User: This site on a Pseudomonas response regulator mixes hydrophobic side chains with a run of acidic ones. How can a nanobody cover the greasy parts while satisfying the polar groups beside them?

Target: MTEHKVAILLIEDDIATQILVRDVLECSGYTCTTVGSAEAGMRLLEAFKPALILLDINLPGMDGVTAARQLKSAPQTRSIKLIGMSAHALINEISQIETADFDDFITKPFSYKALLQVVEAQLAKS

Starting nanobody: QVQLVESGGGLVQPGRSLRLSCAASGYDLSSGFNAWYRQAPGKQRELVASIFSHGITFYADSVKGRFTISRDNGKNTVYLQMNSLKPEDTAVYYCNVRKRSYWGQGTQVTVSS

Backbone model:
């Protein structure tokens, strides 16, 4: 292996979703690290630099909107691509100003193809 | 590099409509964050509407129900349909694609009786 696979961080508390997303991404040639909370993700990001973060909006403890704002405020993490994941009903609860912290969104439930399309599009943009 | 060109602004009476266009070159608008911002004299630039992949859209409370953001991937263009315009909508409107680092020149919208 002369080049590491592109690394993706998934912040998602639902284990079934973690397994599904990791399997889809790894079959497509990415590495996918999963954590169950925004707090765990923040701690990991002190030494881990993924190319992209998939962030569930509805998390126990610190919610995904708060996490996104923190990630975009800190110089260490503000350049990392950030895709929000949310049930369609919860999308309407996100205020307009909060959406500017995200590079893209995907709604649950999502197809494998829709997930990959959003990830690939964000990683292709410079 | 990336160029964004806004058009469609003008002077209109309250209650009328305008459609703004933002054509992009050097950047593919077909997915991800595209947005319209506006800046009135003496005020900070504010986010008005945003569109993401798969047709997910968001609006500022002050324009909900009156403005519609849309994207034509074939023309690499994002639009803002502005209905029921009010004097408070008077501003320079800017399109933005990703982060605040790529902006167009802006198009003036003036709503006056």

Model: Its loops must trade packing against the cost of stripping water from charges. All structures and outcomes here are computed predictions, not measurements. Numbering runs sequentially along each chain, not by an antibody scheme. Replacements are always in the binder, and each trial is compared with the parent, the best design so far.

User: In CDR1, Phe33 packs on target Ala100 and shares a backbone hydrogen bond with Asp103. In CDR2, Phe52 lies against target Thr99 and Phe102 through Phe105. Would ordering Phe33 to Val with Phe52 to His give me a better binder?

Model: No, a far worse one is predicted, with no reliable pose. Losing two phenyl rings probably costs packing, though their effects cannot be separated.

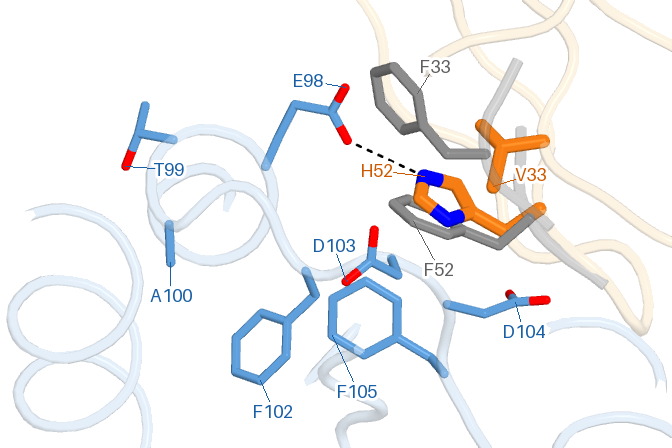
Phe52 to His and Phe33 to Val near target Thr99, Ala100 and Phe105, with old side chains gray, new ones orange and target residues blue. These views use one predicted model apiece and draw its polar contacts as dashes; the text goes by what most predictions agree on, which may be fewer bonds.

User: Ser31 grazes target Asp104 and Ala121, and His54 rests on Ala114. With Ser31 to Val, Phe52 to Tyr and His54 to Asn, is binding stronger or weaker?

Model: Much weaker, by prediction, and the binder's placement is uncertain. Tyrosine's hydroxyl may fit poorly in Phe52's niche.

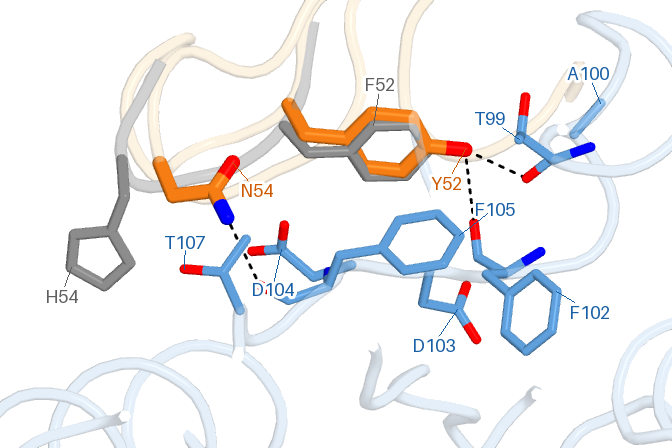
Phe52 to Tyr and His54 to Asn near target Phe102, Asp104 and Phe105.

User: Phe58 packs on target Ile94, Thr99 and Phe105, while Arg98 forms a salt bridge with Asp103. Does combining Ser31 to Asp, Phe52 to Tyr, Phe58 to Tyr and Arg98 to Lys hurt or help?

Model: It hurts predicted binding badly, leaving no dependable pose. Conservative as the tyrosines look, they may bury hydroxyls, and Asp31 could repel target Asp104.

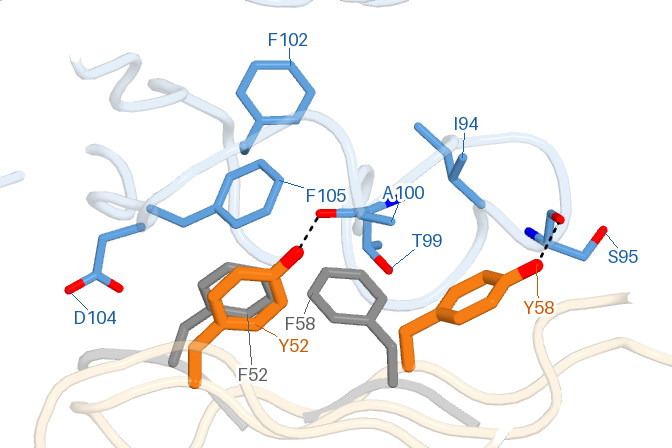
Phe52 to Tyr and Phe58 to Tyr near target Ile94, Thr99 and Phe105.

User: Gly32 brushes target Asp103, Asp104 and Gln122. Would you keep or drop a variant with Ser31 to Trp, Gly32 to Gln, Phe33 to Val and Phe52 to Tyr?

Model: Drop it; predicted binding suffers greatly, and no convincing arrangement emerges. Replacing Phe52 is common to every trial so far, which makes it a suspect, though it never changes alone.

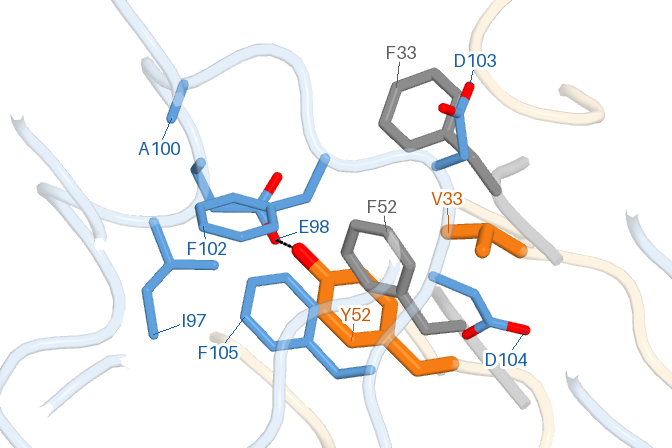
Phe52 to Tyr and Phe33 to Val near target Ala100, Asp103 and Phe105.

User: Lys99, in CDR3, has no lasting target contact. Would Gly32 to Asn, Phe33 to Arg, His54 to Leu and Lys99 to Val give me a better binder?

Model: Yes, a better one is predicted, and it becomes the parent. Leu54 packs on target Ile106 and Val118, plausibly a good hydrophobic match. Arg33 and Val99 lightly touch the loop around target Phe102, and Asn32 grazes Lys125. Binder Leu47 gains packing on target Ala100, and binder Arg100 pairs with Asp101, while Ser50's hydrogen bond to target Thr99 and Arg98's salt bridge disappear. The credit belongs to the set.

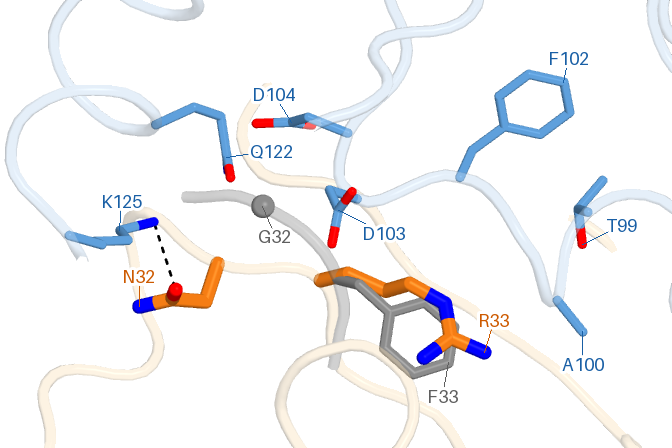
Phe33 to Arg and Gly32 to Asn near target Ala100, Asp103 and Lys125.

User: Ile56 now packs on target Ile91, Phe105, Ile106 and Thr107, and Tyr59 skims Gln96. Do Ile56 to His and Tyr59 to Met make a stronger or weaker binder?

Model: Weaker, as modelled. His56 retains only target Phe105 and Thr107, and Met59 makes no steady contact. The binder shifts toward target Glu98, giving up packing on Gln96, Thr99 and Ala100. A polar ring probably suits this greasy spot less than isoleucine.

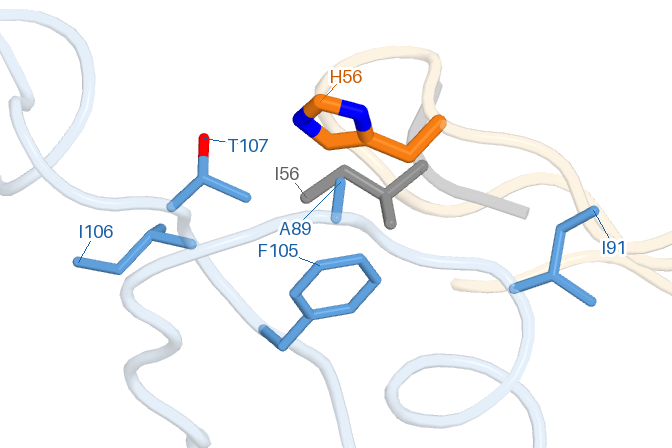
Ile56 to His near target Ile91, Phe105 and Thr107.

User: Ser53 hydrogen-bonds to target Asp104 through both backbone and side chain. Say whether Arg33 to Leu, Ser53 to Ala and Ile56 to Val together hurt or help.

Model: They are predicted to hurt severely, with no trustworthy pose. Alanine lacks the hydroxyl that engages target Asp104, and valine offers less packing surface; either could matter, as could losing the arginine.

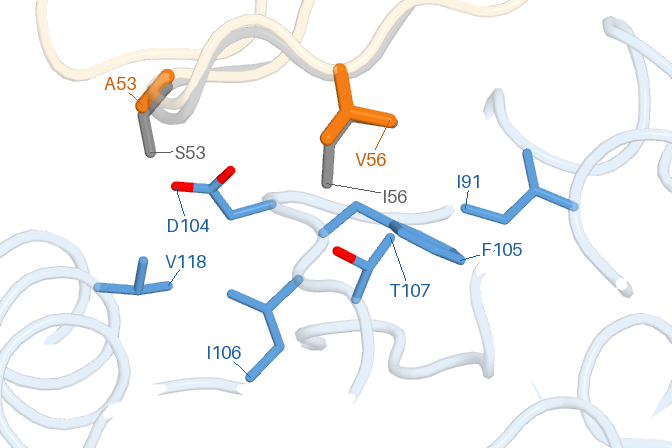
Ile56 to Val and Ser53 to Ala, laid onto the parent's pose, near target Ile91, Asp104 and Phe105.

User: Phe58 also reaches target Ile91 in this parent, and Arg98 sits near the like-charged target Lys81. Keep or drop Leu54 to Phe, Phe58 to Trp, Tyr59 to Arg and Arg98 to Gly?

Model: Drop it; computed binding falls sharply and the pose is unresolved. Larger rings at 54 and 58 may crowd the interface, outweighing any relief from repulsion.

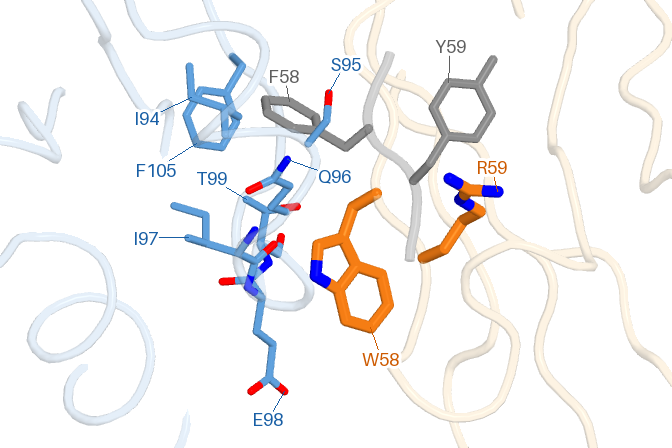
Phe58 to Trp and Tyr59 to Arg near target Ile94, Gln96 and Phe105.

User: Arg100 holds that salt bridge to target Asp101. Would ordering Asn32 to Ser, Phe52 to Tyr, Phe58 to Tyr and Arg100 to Tyr improve on the parent?

Model: No, the prediction is far worse. The binder shifts: Tyr52 hydrogen-bonds to target Glu98, Tyr58 leaves Phe105, and Tyr100 finds no stable partner. Binder Ser32 and Tyr27 bond to target Lys125, but Leu47 loses its packing. New polar contacts apparently fail to repay the disturbed hydrophobic fit.

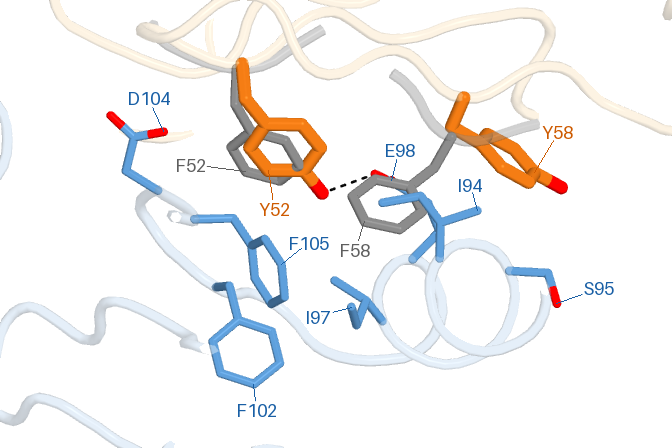
Phe52 to Tyr and Phe58 to Tyr near target Ile94, Glu98 and Phe105.

User: Ile56 and Phe58 both touch target Ile91 and Phe105. Is the binder stronger or weaker with Ile56 to Pro and Phe58 to Pro?

Model: Weaker, in the prediction. Pro56 keeps target Ile91 and Thr107, and Pro58 keeps Ile94 and Thr99, but neither reaches Phe105. Uncovering that ring is a likely cost, and prolines may also strain the backbone.

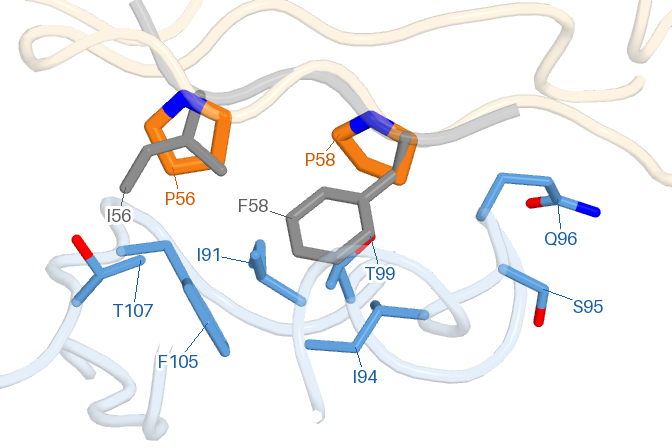
Phe58 to Pro and Ile56 to Pro near target Ile91, Ile94 and Phe105.

User: Ser50 now only grazes target Thr99. Do Ser50 to Val, Tyr59 to His and Arg100 to Glu hurt or help?

Model: They help predicted binding greatly, making this the parent. Val50 lightly touches target Gln96 and Thr99, His59 still skims Gln96, and Glu100 has no steady contact, so the salt bridge goes. Binder Arg33 gains a hydrogen bond to the backbone of target Ala100. These modest contact changes do not explain so large a gain.

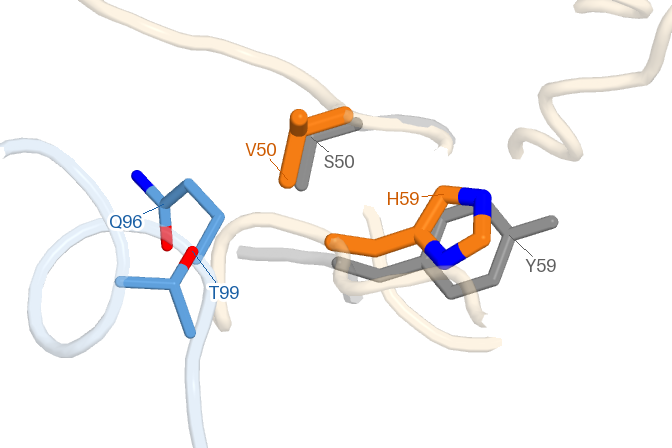
Ser50 to Val and Tyr59 to His near target Gln96 and Thr99.

User: Leu54 now packs on target Gln117 and Val118, and Ser31 still grazes Asp104 and Ala121. Would you keep Ser31 to Ile with Leu54 to Tyr?

Model: Drop it; modelled binding is much poorer. Tyr54 packs on target Ala114 and Val118 and hydrogen-bonds to Gln117, while Ile31 makes only glancing contacts. Elsewhere, binder Phe58 loses target Phe105, and Leu47 loses its backbone bond to Gln96. Added bulk at one edge may loosen the other.

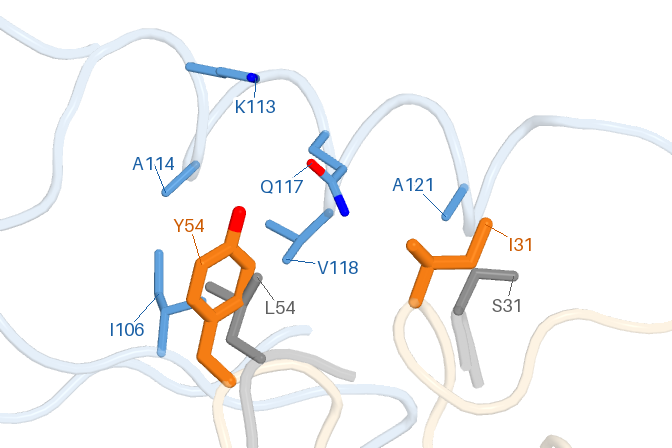
Leu54 to Tyr and Ser31 to Ile near target Gln117, Val118 and Ala121.

User: Arg33 bonds to the backbone of target Ala100 and Phe102, and Phe58 spans Ile91, Ile94, Gln96, Thr99 and Phe105. Would Arg33 to Lys, Val50 to Thr, Phe58 to Leu and His59 to Arg give me a better binder?

Model: No, a much worse one is expected. Lys33 keeps only the bond to target Phe102, Leu58 packs only on Thr99, and Thr50 just brushes it. Arg59 contacts nothing steadily, and Leu47 loses its Gln96 bond and Ala100 packing. Leucine seems too small for this patch, and lysine may not bridge carbonyls as arginine can.

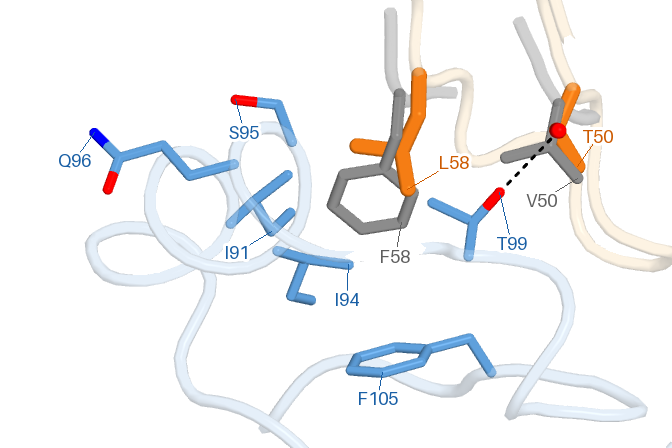
Phe58 to Leu and Val50 to Thr near target Ile94, Thr99 and Phe105.

User: Starting from those same parent contacts, do Arg33 to Val and Phe58 to Ser strengthen or weaken binding?

Model: They weaken it greatly, by prediction. Val33 packs on target Asp104 but loses the backbone bonds, and Ser58 merely skims Ile94 through Gln96 and Thr99. Both losses probably outweigh the new contacts that binder Asn32 and Val99 make with target Lys125.

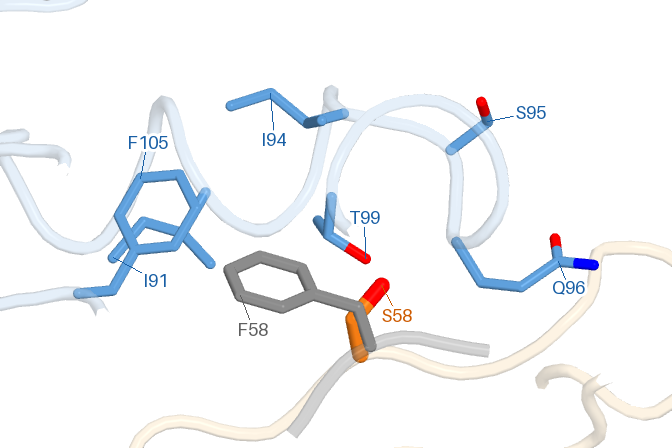
Phe58 to Ser near target Ile91, Ile94 and Phe105.

User: Ser53 still bonds to target Asp104, with Leu54 against Gln117 and Val118. Does Ser53 to Asn with Leu54 to Phe hurt or help?

Model: It hurts predicted binding heavily, and no reliable pose remains. Asparagine can donate hydrogen bonds but may be too long here, and phenylalanine may crowd the target helix.

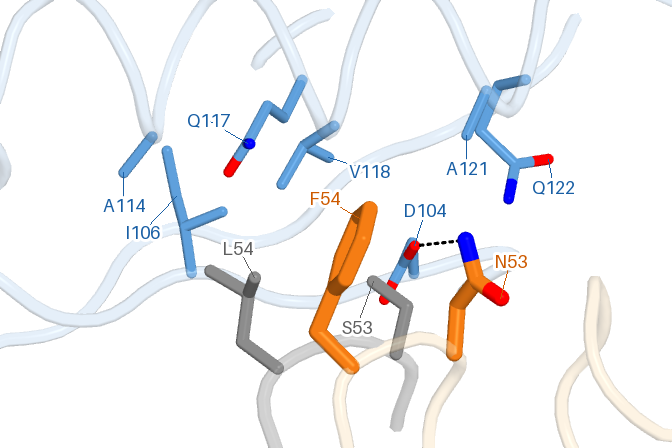
Leu54 to Phe and Ser53 to Asn near target Asp104, Gln117 and Val118.

User: Tyr27 has no steady target contact, and Val99 brushes target Ala100, Phe102 and Asp103. Keep or drop Tyr27 to Leu with Val99 to Ile?

Model: Keep it; predicted binding improves. Ile99 packs on target Asp101, Phe102 and Asp103, binder Asn32 gains a hydrogen bond to Lys125, and Arg98 is no longer close to target Lys81. Leu27 stays out of contact, so isoleucine's extra reach is the likelier cause, though it is not isolated.

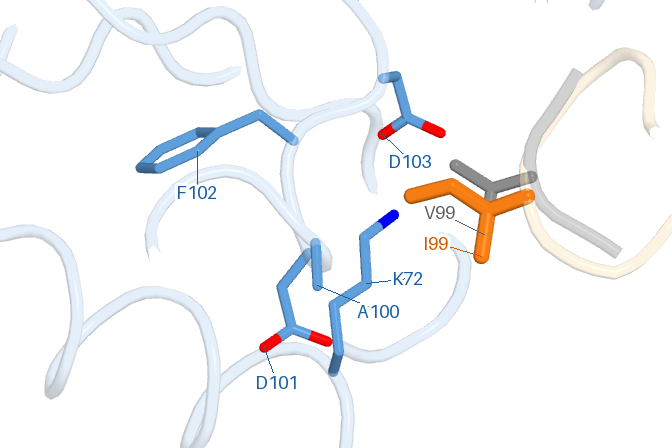
Val99 to Ile near target Asp101, Phe102 and Asp103.

User: Which design comes out best, and what does this target want?

Model: That variant, predicted to bind far better than the start, with a confidently modelled interface: QVQLVESGGGLVQPGRSLRLSCAASGLDLSSNRNAWYRQAPGKQRELVAVIFSLGITFHADSVKGRFTISRDNGKNTVYLQMNSLKPEDTAVYYCNVRIESYWGQGTQVTVSS

It carries Leu27, Asn32, Arg33, Val50, Leu54, His59, Ile99 and Glu100.

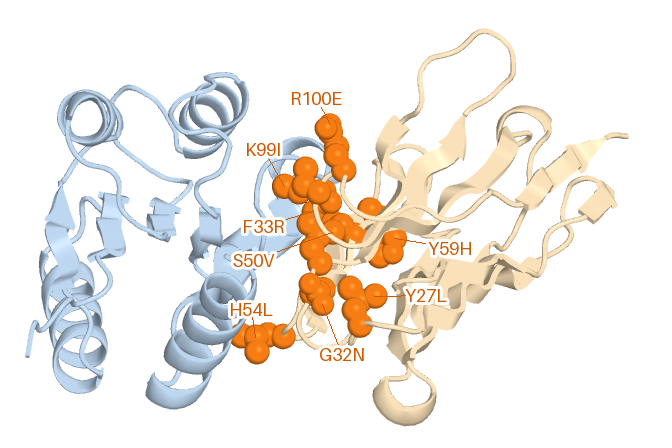
The final complex, with the target pale blue, the binder pale orange and side chains that differ from the start as orange spheres.

The predictions favor a hydrophobic CDR2: Phe52, Ile56 and Phe58 around target Phe105, with Leu54 against Ile106 and Val118. They also favor small, hydroxyl-bearing Ser53 at target Asp104, Arg33 bonding to the backbone of Ala100 and Phe102, and aliphatic Ile99 against that same loop. Framework Leu47 and Ala60 hold target Gln96, while Ser31 and Asn32 bond to Lys125. Val50, His59 and Glu100 are favored as a group, for unclear reasons.

They disfavor tyrosine or histidine at 52, phenylalanine or tyrosine at 54, and every replacement tried at 53, 56 and 58, although none was made alone. Salt bridges appear dispensable here, and extra hydrogen bonds do not seem worth sacrificing the packing around target Phe105.